Interviewer: What is the target, and what are we starting from? The target sequence is: MEISIGKSPELIEKAQAIRYQVFTVEQSIPNELDFDGLDIVAEHVLVKETNQAVATARLVINADGSSVMARVAVLEVYRGRGIAPLSLIS

Designer: It is YjcF, a GNAT-family acetyltransferase from Gammaproteobacteria; enzymes of this family move an acetyl group from acetyl-CoA onto a substrate. The sequence may be only one domain of it.

Interviewer: And the site? The binder is a nanobody, numbered straight along its chain. The starting sequence is: EVQLQASGGGLVQAGGSLRLSCAASGRTPGIWATAWFRQAPGKEREFVTAIDIVSDSLSYTDSVKGRFTISRDNAKNTVYLEMNSLKPEDTAVYYCATTKTYPPYGGYRESEYQYWGQGTQVTVSS

Here is the predicted structure of the unmutated complex.
Amino acid sequence: MEISIGKSPELIEKAQAIRYQVFTVEQSIPNELDFDGLDIVAEHVLVKETNQAVATARLVINADGSSVMARVAVLEVYRGRGIAPLSLIS
Amino acid sequence: EVQLQASGGGLVQAGGSLRLSCAASGRTPGIWATAWFRQAPGKEREFVTAIDIVSDSLSYTDSVKGRFTISRDNAKNTVYLEMNSLKPEDTAVYYCATTKTYPPYGGYRESEYQYWGQGTQVTVSS
């Protein structure tokens, strides 16, 4: 299991595809609630298993210095394999 | 939603090269995979190549391996197909297609793709 963290366009693109699959396709969450314009300024966590991206989370640093981790999404076939605790990565 | 514009077709001599472009616009965040299909005169449309953005994997039908290369420019929301060593058998209308959903059949089937561009004609003369 490998973890990538950053703001690169490639990371953002993969994060958006995983979130769209999980939130919009599977859970019927309106796309506008997921894609709120903050992706370009956020840090994105990407979890890979055997070089396959399988999960993501988004970290936004607020103006007061506090941070918010949100947009936690795990592809369905990988759920329940101990990937869910992305909050333990920091 | 997503609009695709395929371009770059034309007439070329056998052994020549062409580069096709598939530019995406509209609600492009969330694209999972992009593929090229082609339809020769009198034949069914067939899979040529795909790029899976989530896995970084590339797929090619056997007849084009080593001659065609699929690539993506994220900044331009554009997928390219570089076609080298072209043969008369490559003559077809080429279509690009994308999906925002996981492709359950590996991305080889037309039914896995939600958004389609208009075709661009490639004609290879002998």

Designer: The site is mostly helical, with E10, E13, K14, Q16, A17, I18, Y20, Q21, V25 and N31 on helices, K48, Q52 and A53 on strands, and F35, N51 and L75 in loops. So greasy patches sit beside charged residues. In the starting model, the binder's W32 in CDR1 covers the target's A17, Q21 and L75, V54 in CDR2 rests on I18, and D56 and R72 form salt bridges with K14 and E13. Everything here, structures and outcomes alike, is computed; none of these binders has been made or tested.

Interviewer: Help me understand the effect of R27V with Y102R on how well the binder recognises the target. R27 is in CDR1, Y102 in CDR3.

Designer: Predicted recognition looks essentially the same, so neither replacement is kept. R27 has only slight contact with the target's N31 and E32, and V27 has no steady contact. Y102 holds Q21 through its backbone; R102 keeps that bond and adds packing on Q21 and V77. The binder also shifts in the model, trading P29's contact with F35 for one with Y20, so gains and losses may offset.

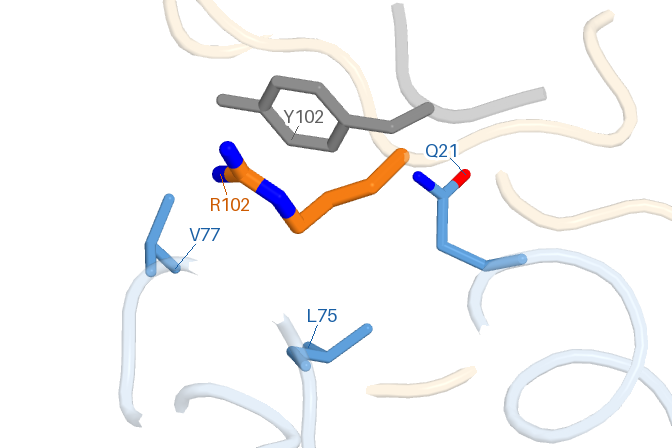
Close-up of Y102R beside the target's Q21, L75 and V77, with the old side chain in gray, the new one in orange and the target in blue. Throughout, dashed lines are the polar contacts of just the one model drawn; a bond that most other predictions lack is treated as absent in the text.

Interviewer: Does the binder bind better with T101V and Y102T, both in CDR3?

Designer: No, about the same by prediction, and the starting design stays the best so far. T101 packs on the target's V25, while V101 only grazes V25 and Q21. T102 keeps the backbone hydrogen bond to Q21, which doesn't depend on the side chain. That preserved bond may be why little changes.

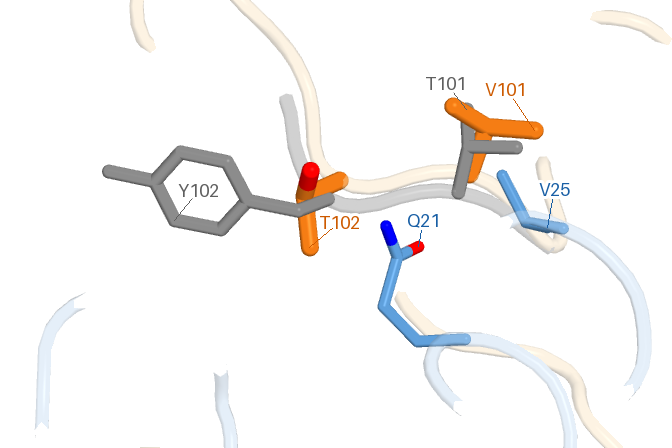
Close-up of T101V and Y102T beside the target's Q21 and V25.

Interviewer: Do S55N, in CDR2, and T101S leave binding unchanged?

Designer: No, predicted binding goes up, and both replacements are carried forward. S55 makes only light contact with the target's N51 and Q52. N55 packs on Q52, its side chain hydrogen-bonds to the backbone of A53, and its own backbone bonds to N51. S101 gives up the packing on V25. The larger polar side chain at 55 probably suits this polar edge, but the pair came together, so the credit can't be divided.

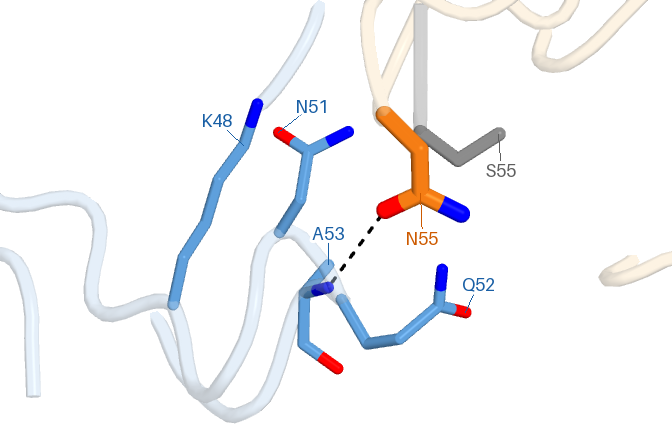
Close-up of S55N beside the target's K48, N51, Q52 and A53.

Interviewer: What would you expect if S101D were applied to the best design so far and tested against the target?

Designer: Much weaker binding, probably, so S101 stays. Both side chains lie lightly against the target's Y20, Q21 and V25. The aspartate brings a negative charge with no positive partner among those contacts, which may be the cost. W32 also loses its packing on Q21.

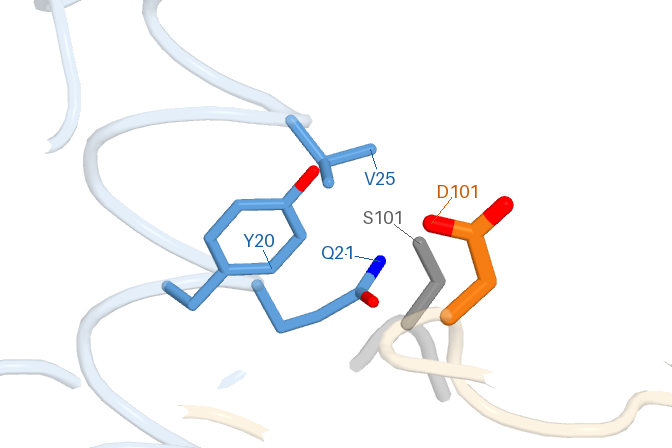
Close-up of S101D beside the target's Y20, Q21 and V25.

Interviewer: Could N55G boost affinity for the target?

Designer: No, it likely reduces it, and by a lot; N55 is kept. N55 packs on the target's Q52 and bonds to A53's backbone. Glycine has no side chain to do either, a likely reason for the loss. The model doesn't settle on a placement for G55, so its actual contacts are unknown.

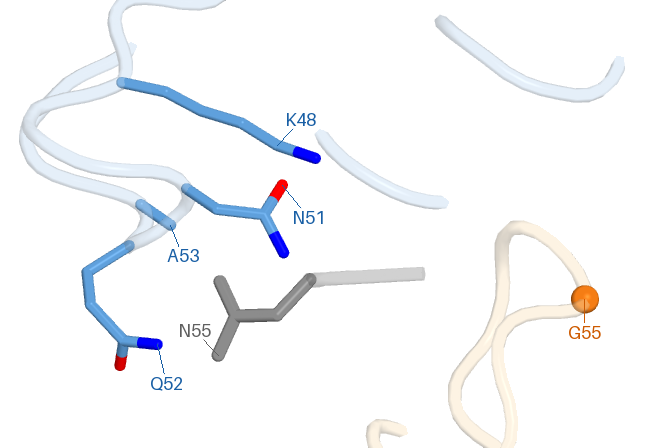
Close-up of N55G, laid onto the earlier design's pose, beside the target's K48, N51, Q52 and A53.

Interviewer: Is the variant with I53E, in CDR2, and S101N a gain or a loss for binding, in your view?

Designer: Seemingly a loss by prediction, and neither replacement is kept. The contacts don't explain it. I53 and E53 both just brush the target's K14, and S101 and N101 both lie lightly against Y20, Q21 and V25. Nor can the two replacements be separated.

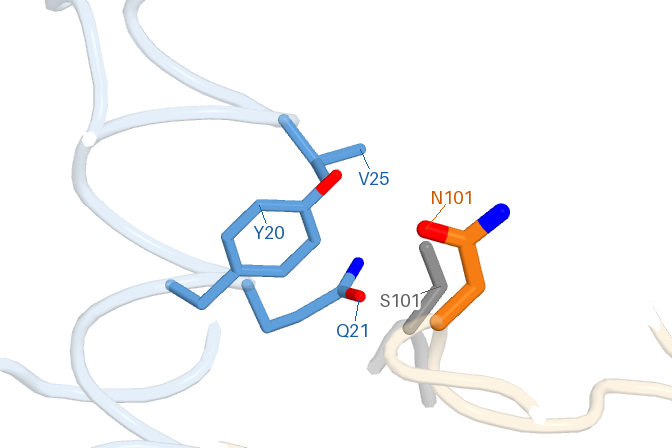
Close-up of S101N beside the target's Y20, Q21 and V25.

Interviewer: What do I53V and V54D do to recognition of the target?

Designer: Predicted recognition suffers badly, so I53 and V54 remain. V54 packs on the target's I18, and its backbone hydrogen-bonds to K48. Neither new residue gets a dependable placement. A charged aspartate is a poor match for greasy I18, which may account for much of the drop, though I53V could contribute.

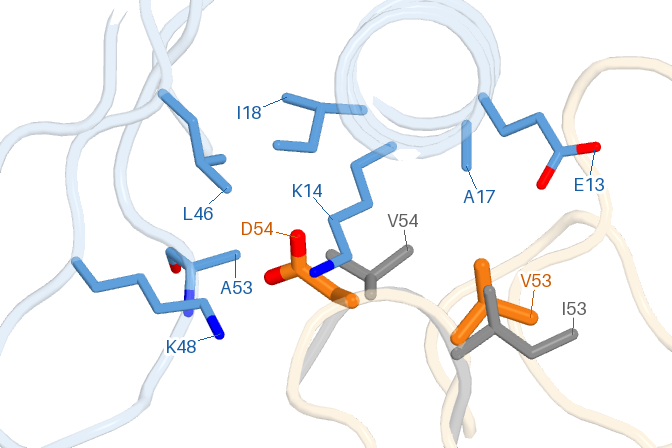
Close-up of V54D and I53V, laid onto the earlier design's pose, beside the target's E13, K14, A17, I18, L46, K48 and A53.

Interviewer: Does the binder bind the target better with V54I and Y102W?

Designer: No, far worse by prediction, and both are dropped. Locally this is surprising: I54 packs on the target's K14, A17 and I18, and W102 keeps the backbone bond to Q21 while reaching V77. Elsewhere, P29 loses F35 and W32 loses Q21. Perhaps the added bulk disturbs the neighbouring fit, but which replacement is responsible is unclear.

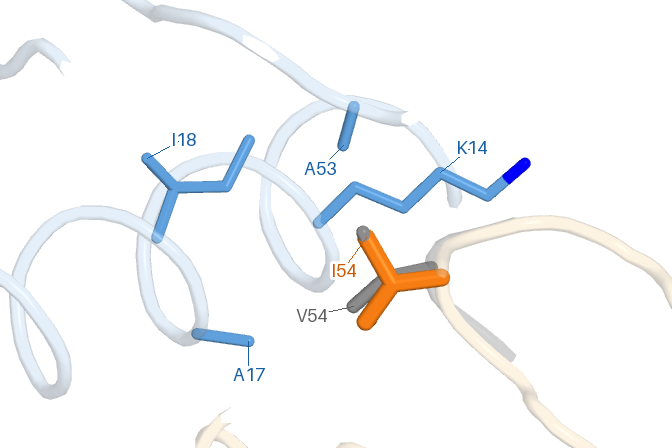
Close-up of V54I beside the target's K14, A17, I18 and A53.

Interviewer: Does W32H, in CDR1, leave binding unchanged?

Designer: No, predicted binding goes down sharply, and W32 is kept. The tryptophan packs on the target's A17, I18, Q21 and L75; H32 merely grazes A17. Histidine is smaller and more polar, so it probably can't cover that greasy patch. A salt bridge from the binder's R27 to E32 disappears as well.

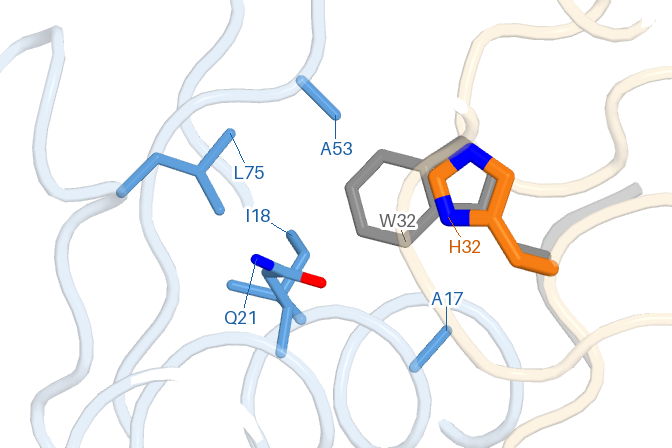
Close-up of W32H beside the target's A17, I18, Q21, A53 and L75.

Interviewer: What would you expect from V54E with K100Y, the latter in CDR3?

Designer: Much weaker binding, likely, so the best design so far is unchanged. V54 sits on the target's I18, and K100 packs on Y20. Neither E54 nor Y100 is placed reliably. A charge facing I18 is again a plausible problem, but K100Y may share the blame.

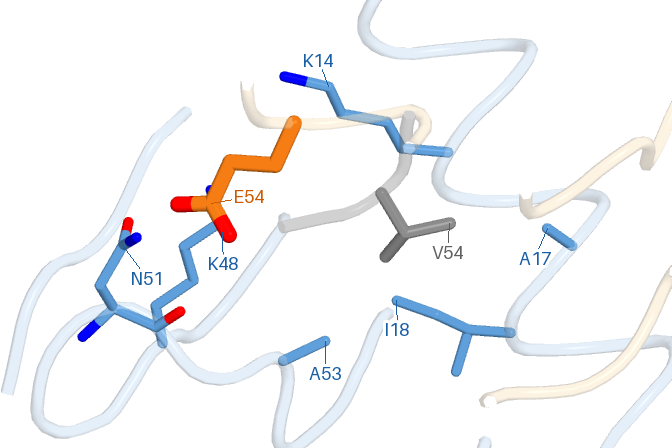
Close-up of V54E, laid onto the earlier design's pose, beside the target's K14, A17, I18, K48, N51 and A53.

Interviewer: Could G30W, in CDR1, boost affinity for the target?

Designer: Yes, it likely does, and W30 is carried forward. G30 only skims the target's E13, Q16 and A17. W30 packs on all three plus Y20 and F35, and the backbone of I31 gains a hydrogen bond to E13. R27's salt bridge with E32 and P29's packing on F35 are lost. The broad aromatic surface now covering the helix probably outweighs that.

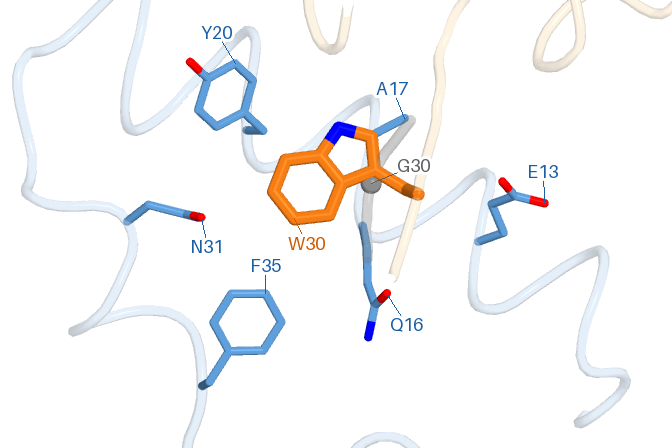
Close-up of G30W beside the target's E13, Q16, A17, Y20, N31 and F35.

Interviewer: Is the variant with P29N, in CDR1, and N55S a gain or a loss?

Designer: Seemingly a large loss by prediction, and neither is kept. S55 still packs on the target's Q52 and bonds to A53's backbone, so its own contacts look sound. N29 has no steady contact, where P29 had light ones with E13 and Q16. W30 and I31 both lose their hold on E13, which may be part of the cost, though the source of the loss can't be isolated.

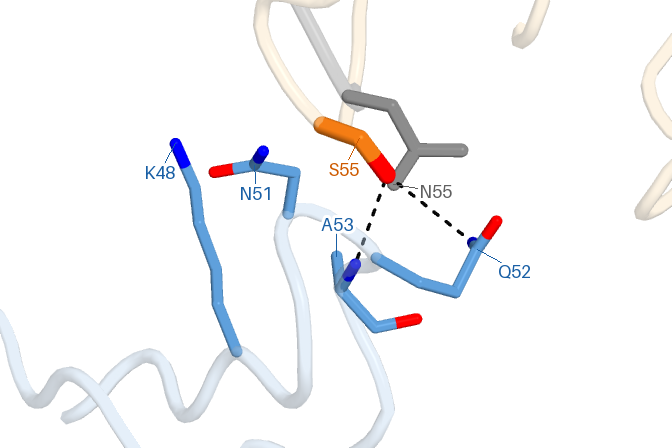
Close-up of N55S beside the target's K48, N51, Q52 and A53.

Interviewer: What happens to recognition with W30G, which restores the starting glycine, plus K100R?

Designer: Predicted recognition suffers, so W30 and K100 stay. G30 drops the packing on the target's Y20 and F35 and keeps only faint contact with E13, Q16 and A17. R100 packs on Y20 and hydrogen-bonds to N31, but that doesn't rescue the variant. Losing the large aromatic surface is the likelier cause, given what G30W did alone.

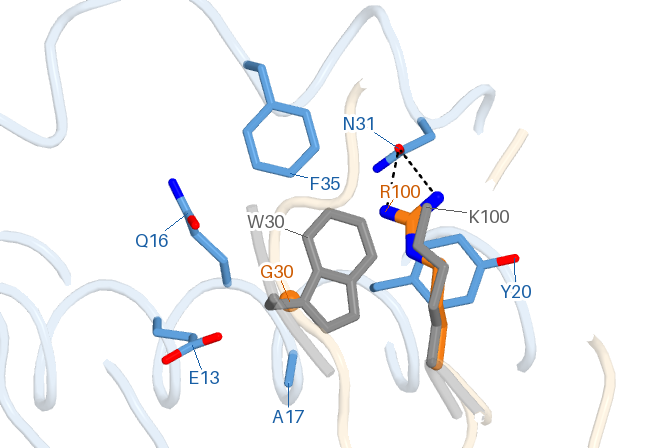
Close-up of W30G and K100R beside the target's E13, Q16, A17, Y20, N31 and F35.

Interviewer: Does the binder bind better with I31L, in CDR1, and Y102K?

Designer: Yes, better by prediction, and both are carried forward. The contacts don't say why. L31 keeps the backbone hydrogen bond to the target's E13, and K102 keeps both the backbone bond to Q21 and the packing on it. The two replacements came together, so neither can be credited alone.

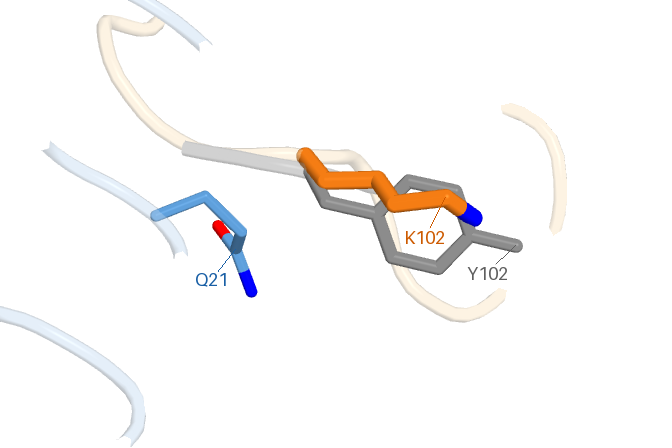
Close-up of Y102K beside the target's Q21.

Interviewer: Does W32M leave binding unchanged?

Designer: No, predicted binding drops sharply, and W32 stays. Methionine is greasy but lacks the tryptophan's broad aromatic surface, so it probably covers the target's A17, I18, Q21 and L75 less well. The model gives M32 no reliable position.

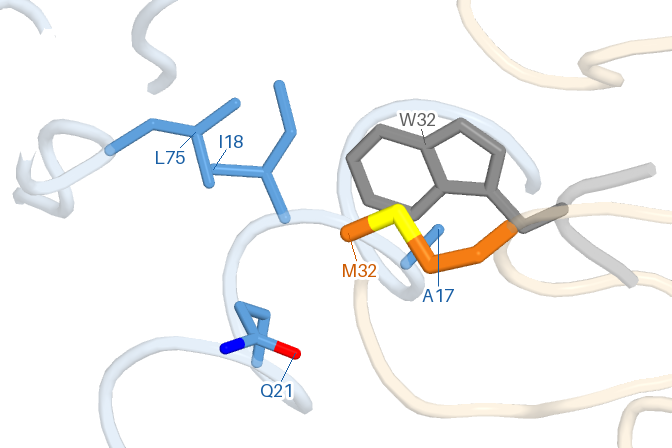
Close-up of W32M beside the target's A17, I18, Q21 and L75.

Interviewer: What would you expect if P29R and W30F were applied together?

Designer: Much weaker binding, probably, so P29 and W30 are kept. R29 gains a hydrogen bond to the target's Q16, and F30 still packs on Q16, A17, Y20 and F35, adding N31. But the contacts with E13 from residue 30 and from L31's backbone are gone. That may matter, though the pair can't be untangled.

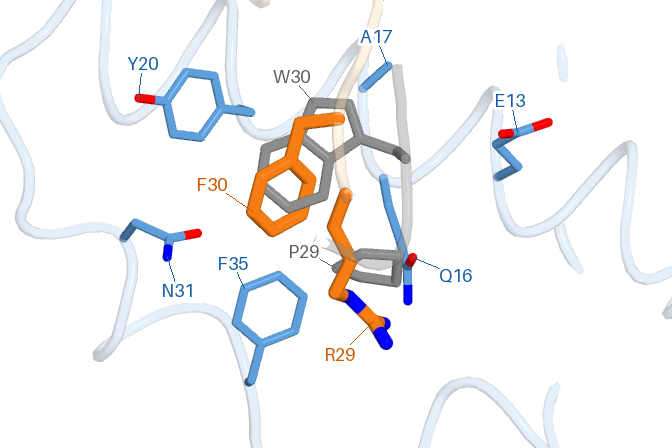
Close-up of W30F and P29R beside the target's E13, Q16, A17, Y20, N31 and F35.

Interviewer: Could P29L with I53H boost affinity?

Designer: No, it likely reduces it greatly, and neither is kept. L29 and H53 touch the target only lightly, much as P29 and I53 do. What changes is nearby: W30 and L31 again lose E13. How far each replacement contributes is unknown.

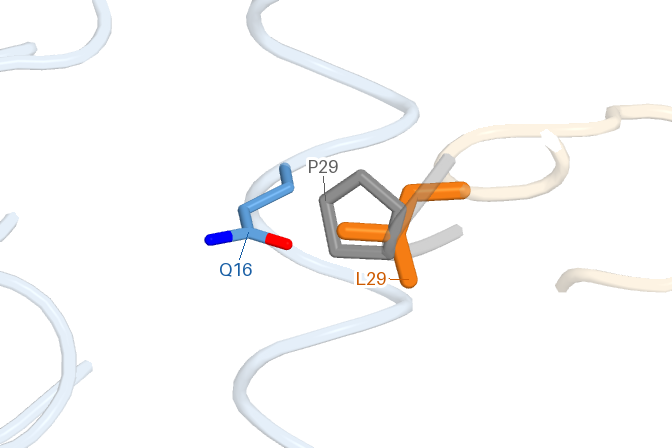
Close-up of P29L beside the target's Q16.

Interviewer: So which design comes out best overall?

Designer: The one carrying G30W, I31L, S55N, T101S and Y102K, predicted to bind far better than the start. Its sequence is: EVQLQASGGGLVQAGGSLRLSCAASGRTPWLWATAWFRQAPGKEREFVTAIDIVNDSLSYTDSVKGRFTISRDNAKNTVYLEMNSLKPEDTAVYYCATTKSKPPYGGYRESEYQYWGQGTQVTVSS

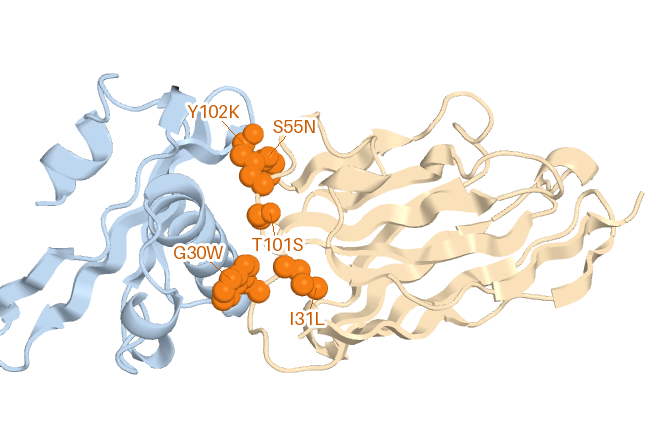
The whole final complex, with the target in pale blue, the binder in pale orange and the side chains that differ from the start as orange spheres.

Interviewer: What does this target want from a binder?

Designer: The predictions favor two tryptophans in CDR1. W32 covers A17, I18, Q21 and L75, and both smaller substitutes, tested alone, look much worse. W30 spans E13, Q16, A17, Y20 and F35; glycine there looks weaker, while phenylalanine was tried only alongside P29R. P29 seems best left alone, since all three variants replacing it fall far behind, though each carried a second replacement.

In CDR2, they favor a compact greasy residue at 54, against I18. Acidic replacements fared badly, and so did isoleucine, always in pairs. At 55, a polar side chain that can reach Q52 and A53's backbone suits the site; glycine is to be avoided, and serine remains uncertain. I53 is best kept, though its replacements were never tested alone. D56 is worth keeping for its modelled salt bridges with K14 and K48, as is R72 for its bridge with E13, though neither was varied.

In CDR3, a small, uncharged residue suits 101, where aspartate looks very costly. Position 102 holds Q21 through its backbone and tolerates several side chains; lysine is in the best design, but its own share of the gain is unknown. K100, packed on Y20, is best kept, with the caution that its replacements, too, came only in pairs.